User: How does a small binder grip a helical surface crowded with both positive and negative side chains, where water competes for every charge? The target is a DUF465 domain-containing protein from Acidobacteriota.

Target sequence: MPSRPSLPTFPSAAGGAACQSVRGGLTDEEVAIAREIRALKEEERALRRALREAERDQRPALQARLAALRAQGLELVARREEARHRRMVLLGHEAP

Starting minibinder: LRALRSALLRELRRSRRRLPPRNRRRLRALIAAAGGDDDDDDDAIDDFMDLLEQNWSALYSSASSSVIRAYRSFMRSYRRRLRRRRRR

Co-folded model of the target and the binder:
């Protein structure tokens, strides 16, 4: 969450520009998914650190957990891209 | 997919002089993220896509039609790759 698009550098503008700058361009769905992805990547990073330090008998369980996290991450990324595509089609930036 | 990422960055670099300073910094960050190297490293591609997503609304406002075409090609290819990774 290091990026806060609604930070006070710009007062969120009057309604005249609302459709261009509502939430830094992301829908609520996209923001929620991005938070889940970020949390999952932090967990994956910790797991990769643990794997570097793991003994041989510990490695299979850590590798299985890492694979499960990567599968979860792939599903989240795919859902986010579908949501982003829907927004971009509405804005005329992408074709259906 | 790596070729399309490179094409997108090339188009953005060609338009660099029209970019506000903040967008030039965003472009430099994207170039650095892509400086790795691999067309088979899903983690690197996903990391680049995360950074691209964070910055695209700002970059779009100054984007030429050729930048937008390159972006669309990259996104189409990236989403196709995601579908293949999901086995769907």
């Amino acid at each position: 969450m290091p990026s806060r698009p609604s930070l006070p550098t710009f007062p969120s503008a009057a309604g005249g520009a609302a459709c261009q700058s509502v939430r830094g361009g992301l829908t609520d769905e996209e923001v929620a998914i991005a938070r889940e992805i970020r949390a999952l990547k932090e967990e994956e990073r910790a797991l990769r650190r643990a794997l570097r330090e793991a003994e041989r008998d510990q490695r299979p369980a850590l590798q299985a957990r890492l694979a499960a996290l990567r599968a979860q991450g792939l599903e989240l990324v795919a859902r986010r891209e579908e949501a982003r595509h829907r927004r971009m089609v509405l804005l005329g930036h992408e074709a259906p | 997919l790596r070729a399309l990422r490179s094409a997108l960055l090339r188009e953005l670099r060609r338009s660099r002089r029209r970019l506000p300073p903040r967008n030039r910094r965003r472009l430099r960050a994207l170039i650095a993220a892509a400086g790795g190297d691999d067309d088979d490293d899903d983690d690197a591609i996903d990391d680049f896509m995360d950074l691209l997503e964070q910055n695209w609304s700002a970059l779009y406002s100054s984007a030429s039609s050729s930048v937008i075409r390159a972006y669309r090609s990259f996104m189409r290819s990236y989403r196709r790759r995601l579908r293949r990774r999901r086995r769907r």

Model: It can pair charges while packing against exposed hydrophobic residues and the carbon stems of long polar ones. All structures and binding outcomes here are computational estimates, and none has been measured. The starting binder has no reliably modelled position on the target, so its contacts are unknown.

User: What does L82→N do in the binder's fourth helix?

Model: It is predicted to impair binding, and the placement stays uncertain. Asparagine is more polar than leucine and less suited to helices, which may be the cost. The start remains the working design.

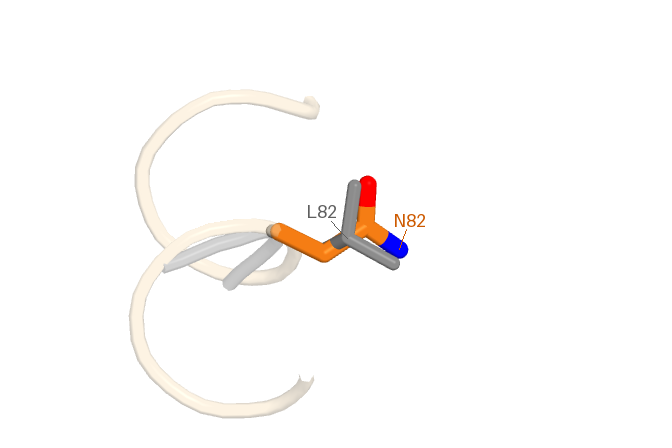
L82→N, with no target residue near enough to draw; close-ups show old side chains in gray, new ones in orange and target residues in blue. In every panel, a dashed line is a polar contact in that particular model; some don't hold up in repeat predictions, and the text doesn't count them.

User: And M75→Y, in the same helix?

Model: Predicted affinity falls, so M75 stays. A rigid ring may fit less easily than flexible methionine, but there is no dependable pose to check that against.

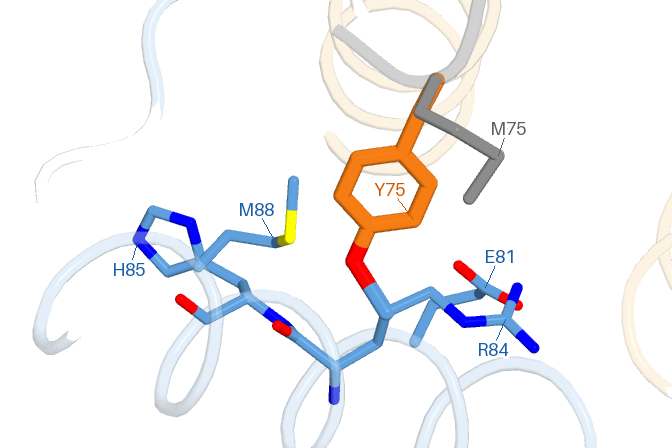
M75→Y with target E81, R84, H85 and M88.

User: What about Y71→L, one turn earlier?

Model: That variant underperforms in silico and is dropped. Leucine lacks tyrosine's ring and hydroxyl, though with both poses unresolved, neither loss can be blamed.

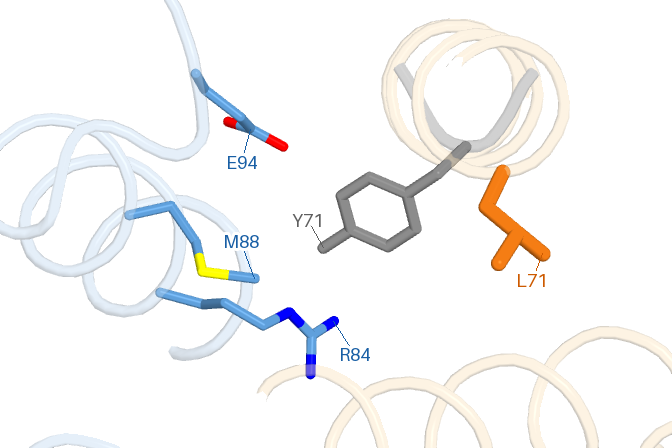
Y71→L with target R84, M88 and E94.

User: How does R85→S fare, near the end of that helix?

Model: It is predicted to diminish binding, so R85 is kept. Serine gives up both length and charge, but no trustworthy contacts explain the result.

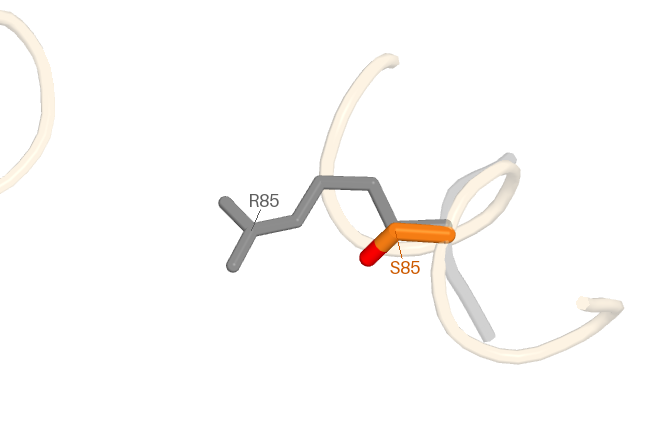
R85→S, with no target residue within drawing range.

User: Next door, what does R86→Y do?

Model: It is predicted to improve binding and becomes the working design. The binder now takes a defined position, with Y86 against target L40, R70, G73, L74 and V77. The ring probably provides an anchor by covering this largely hydrophobic patch.

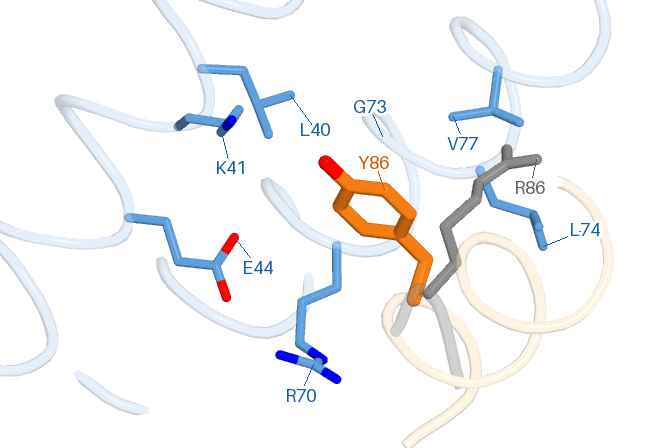
R86→Y with target L40, R70, G73, L74 and V77.

User: What if that tyrosine on the patch becomes asparagine, Y86→N?

Model: Predicted affinity falls sharply, and the defined pose disappears. A short polar amide presumably cannot cover the same surface. Y86 stays.

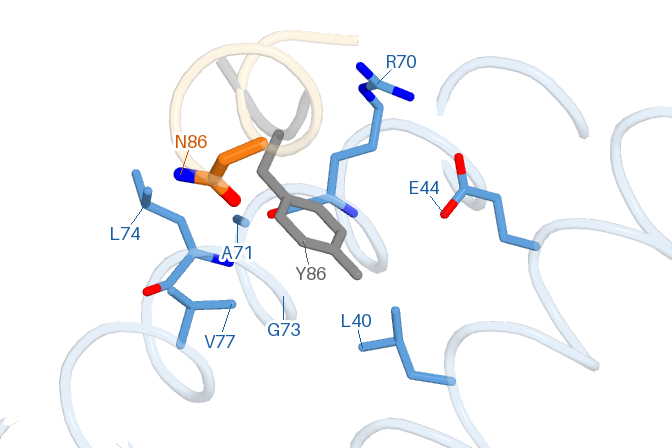
Y86→N with target L40, R70, L74 and V77.

User: In the binder's third helix, E53 forms a salt bridge with target R87. What comes of E53→N?

Model: It is predicted to boost binding greatly and is carried into the working design. N53 rests against target R84, and the binder shifts. Binder D43 trades its salt bridges to target K41 and R45 for one to R70, while also approaching the like-charged E44. Binder D46 leaves target K41 and packs against V77. The shorter, neutral residue may allow a better overall fit, so the gain need not come from its own contact.

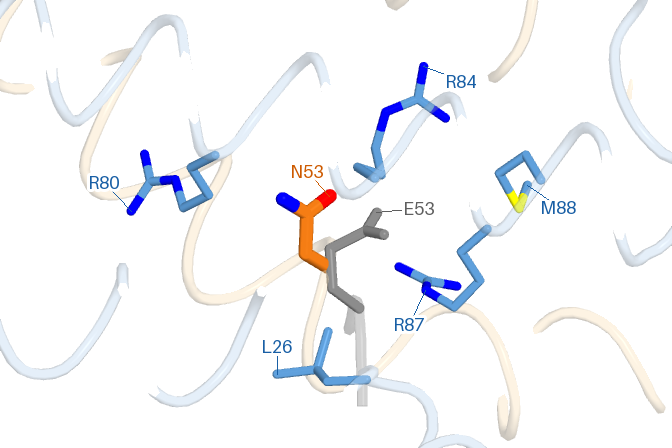
E53→N with target R80, R84, R87 and M88.

User: L30, in the binder's second helix, has no lasting contact with the target. What does L30→I do?

Model: It underperforms badly in silico and is discarded. Isoleucine makes no lasting contact either, so the interface offers no explanation. Its branch near the backbone might disturb the binder's own helix packing.

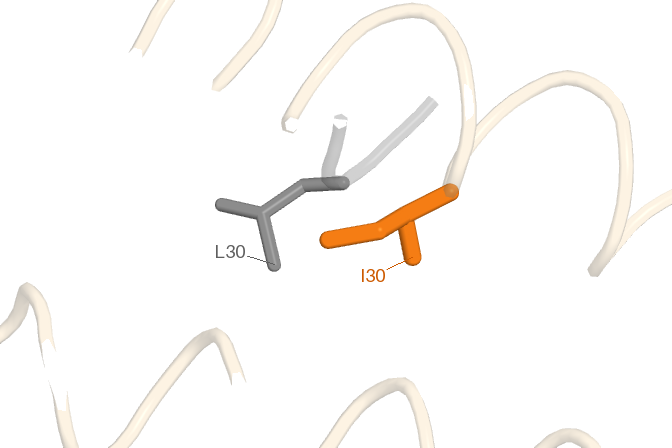
L30→I, with no target residue close enough to show.

User: Binder D46 lies against target V77, and its backbone hydrogen-bonds to R80. How about D46→Y?

Model: Predicted affinity drops steeply, and the binder has no reliable placement. The ring may be too bulky for this close approach, and it removes a negative charge near basic target residues. D46 is retained.

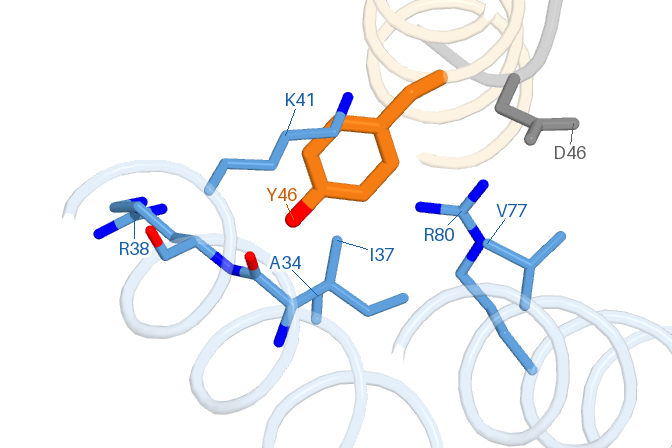
D46→Y with target K41, V77 and R80.

User: Y60, in the third helix, leans on target H93. What happens with Y60→H?

Model: It is predicted to impair binding severely, leaving the pose uncertain. Histidine's smaller, more polar ring probably makes a poorer partner for this target loop residue, so tyrosine stays.

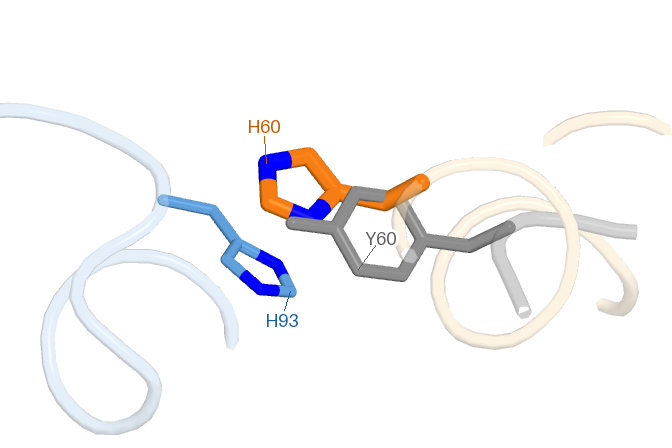
Y60→H with target H93.

User: Binder D47 is salt-bridged to target K41. What about D47→S?

Model: The variant underperforms by a wide margin in silico and no longer docks reliably. Serine cannot balance the lysine's charge, which suggests that this pairing helps locate the third helix. D47 remains.

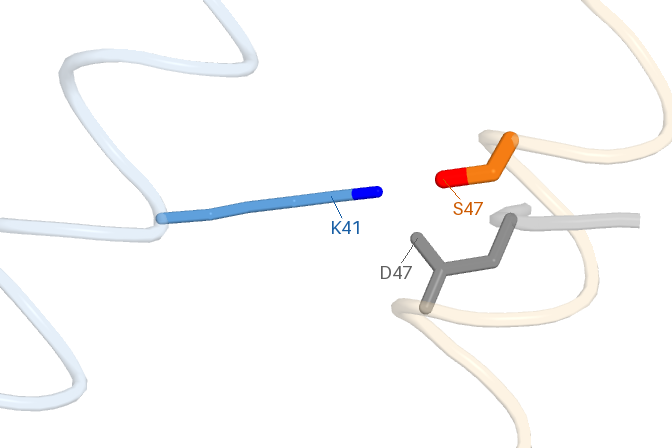
D47→S with target K41.

User: R72, in the fourth helix, hydrogen-bonds to the backbone of target H93. And R72→A?

Model: It is predicted to diminish binding greatly, with no clear pose surviving. Alanine has neither the reach nor a side-chain donor for that bond, so a tether to the target's tail is probably lost. R72 is kept.

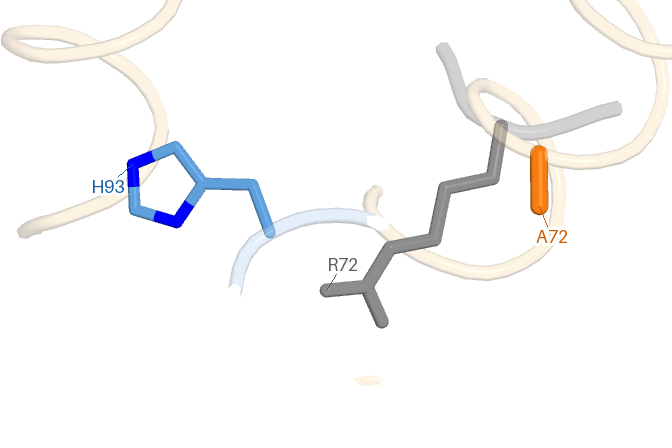
R72→A with target H93.

User: Binder M49 only grazes target R80. How does M49→S fare?

Model: Predicted affinity falls a long way, and the placement becomes unreliable. So light a contact hardly explains that; methionine may instead support the binder's fold better than serine does. It stays.

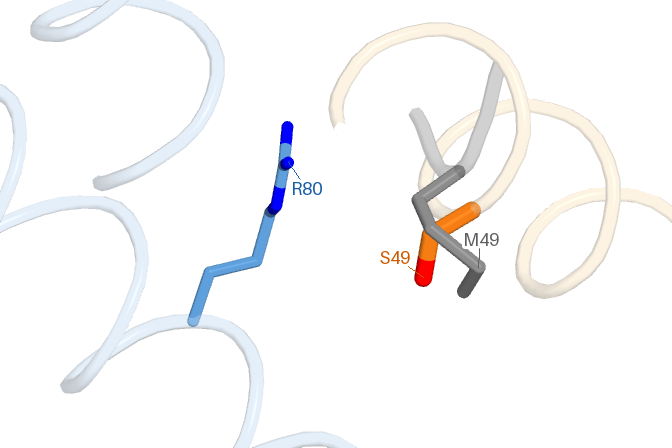
M49→S with target R80.

User: D40 sits in a binder loop, without a consistent target contact. What does D40→G do?

Model: It is predicted to impair binding heavily and is set aside. The pose is lost for no evident interface reason, though glycine could loosen the loop leading into the third helix.

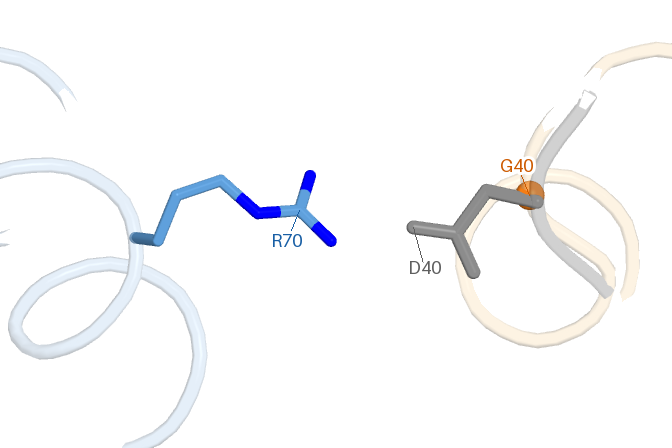
D40→G with target R70.

User: Binder R85 now packs against target L74. What is the effect of R85→L?

Model: It strongly underperforms in silico, so arginine remains. L85 has no steady hold on the target, and binder D43 loses its bridge to target R70. Binder D46 gives up its V77 packing and backbone bond, forming salt bridges with target K41 and R80 instead. Since serine also fares worse here, arginine's length or charge may matter more than hydrophobicity.

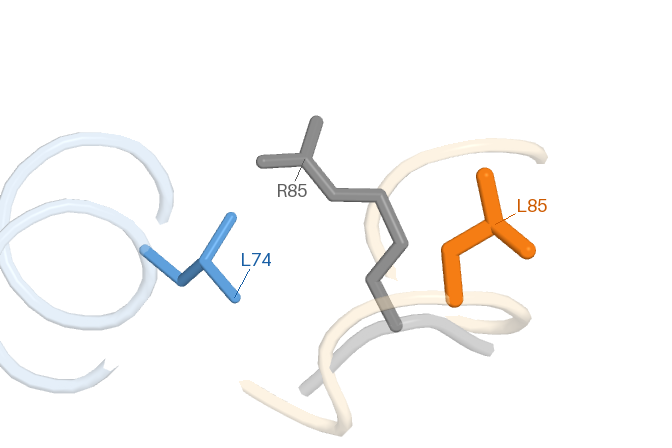
R85→L with target L74.

User: In the current pose, binder Y86 touches target L74, E75 and A78. What about Y86→R?

Model: This reversion is predicted to improve binding and becomes the working design. R86 still packs on target L74 and A78, and adds salt bridges with E75 and E82. Tyrosine is favored while the binder carries E53, but the shift with N53 brings this position beside target acids, which probably explains the reversal.

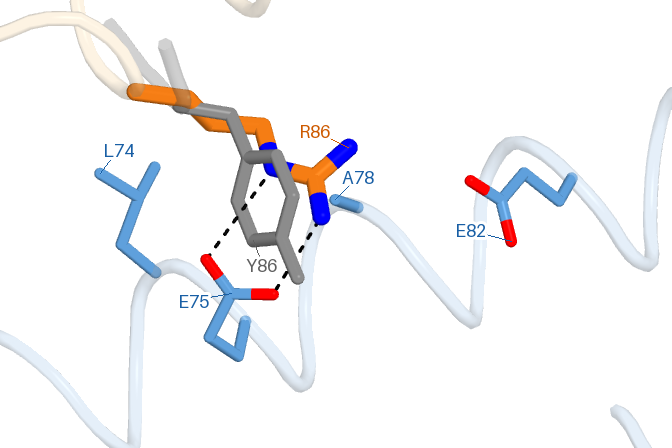
Y86→R with target L74, E75, A78 and E82.

User: Binder D43 pairs with target R70 but lies close to the like-charged E44. What does D43→K give?

Model: Predicted affinity plunges, and no dependable pose remains. Lysine could suit target E44, but it would face the positive R70, and that pairing seems to matter more. D43 stays.

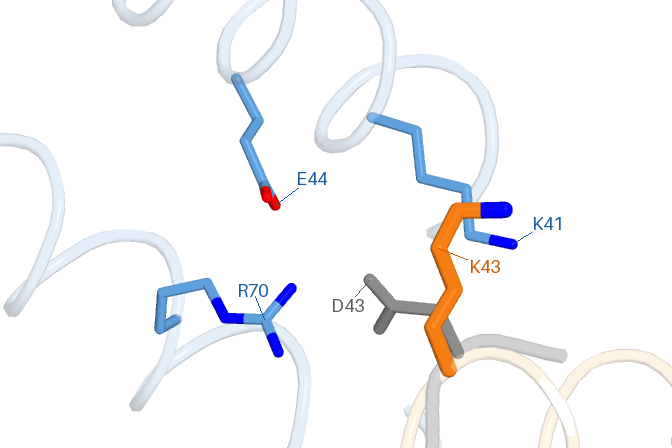
D43→K with target K41, E44 and R70.

User: I68, in the fourth helix, makes no regular target contact. And I68→K?

Model: Predicted binding is essentially unchanged, so the working design keeps isoleucine. K68 also stays clear of the target, which probably explains the tolerance, although binder D50 stops packing against target R80.

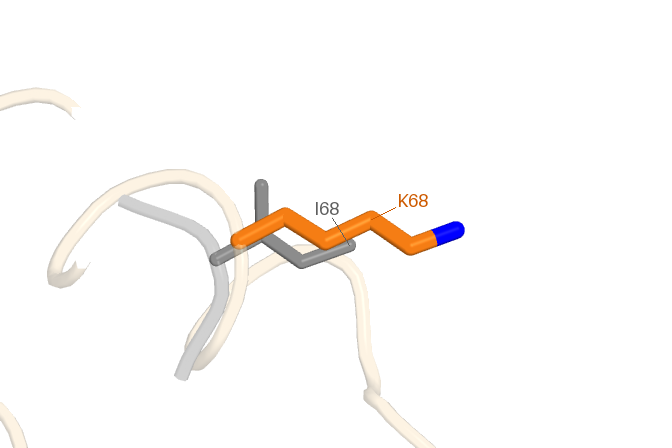
I68→K, with no target residue near enough to display.

User: Binder R79 packs on target E81 and H85, forms a salt bridge with E81 and sits near the positive R84. What about R79→Y?

Model: It is predicted to diminish binding markedly and is not kept. Y79 still touches target E81, but the salt bridge and H85 contact go, as does the hydrogen bond from binder Y71 to target R84. Those losses apparently outweigh any relief from repulsion.

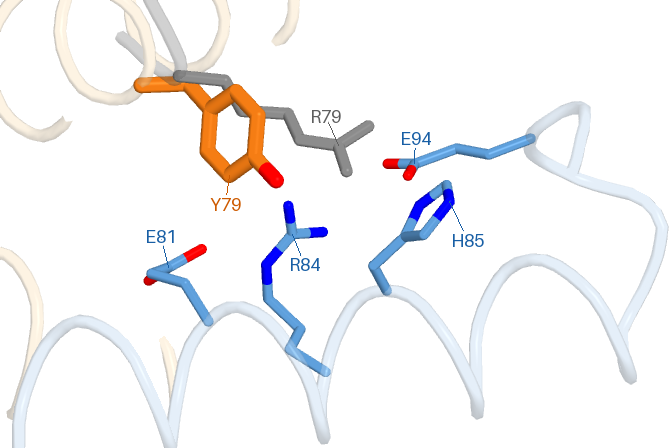
R79→Y with target E81, R84 and H85.

User: Which design comes out best overall?

Model: The one from the Y86→R reversion, which differs from the start only by E53→N. It far outperforms the start in silico, and its interface is modelled with confidence.

Final minibinder: LRALRSALLRELRRSRRRLPPRNRRRLRALIAAAGGDDDDDDDAIDDFMDLLNQNWSALYSSASSSVIRAYRSFMRSYRRRLRRRRRR

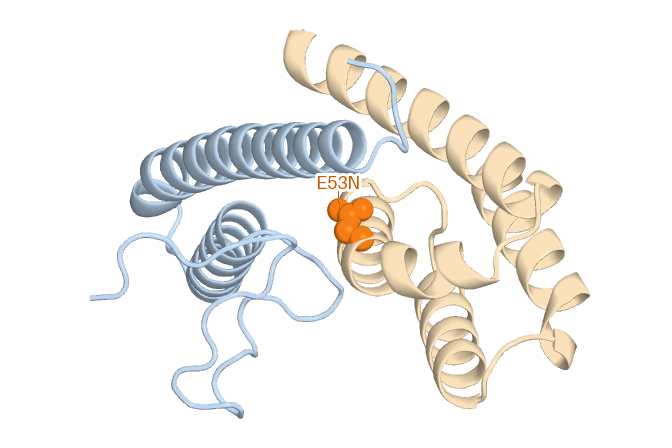
The final complex, with the target in pale blue, the binder in pale orange and the side chain that differs from the start as orange spheres.

User: So what does this target want from a binder?

Model: The predictions favor two helices that match different charges on the target. The binder's third helix offers aspartates to basic residues: D43 to target R70, D47 to K41 and D50 to R80. Compact D46 fits against target V77, and neutral N53 against R84. Further along, aromatic W56 and Y60 cover target M88 and H93, though W56, like D50, is not tested by substitution.

The fourth helix favors long arginines: R72 for the backbone of target H93, R79 for E81 and H85, R85 for L74, and R86 for E75 and E82. Around them, binder Y71 hydrogen-bonds to target R84 and packs on M88, M75 lies against R84, and L82 covers V77 and E81.

The predictions argue against removing or reversing paired charges, adding bulk at binder position 46, shrinking the ring at 60 or putting a short amide at 86. They also favor preserving binder L30, D40 and M49, despite little or no target contact. When the pose shifts, earlier choices deserve another look, because the preferred side chain can change with its neighbors.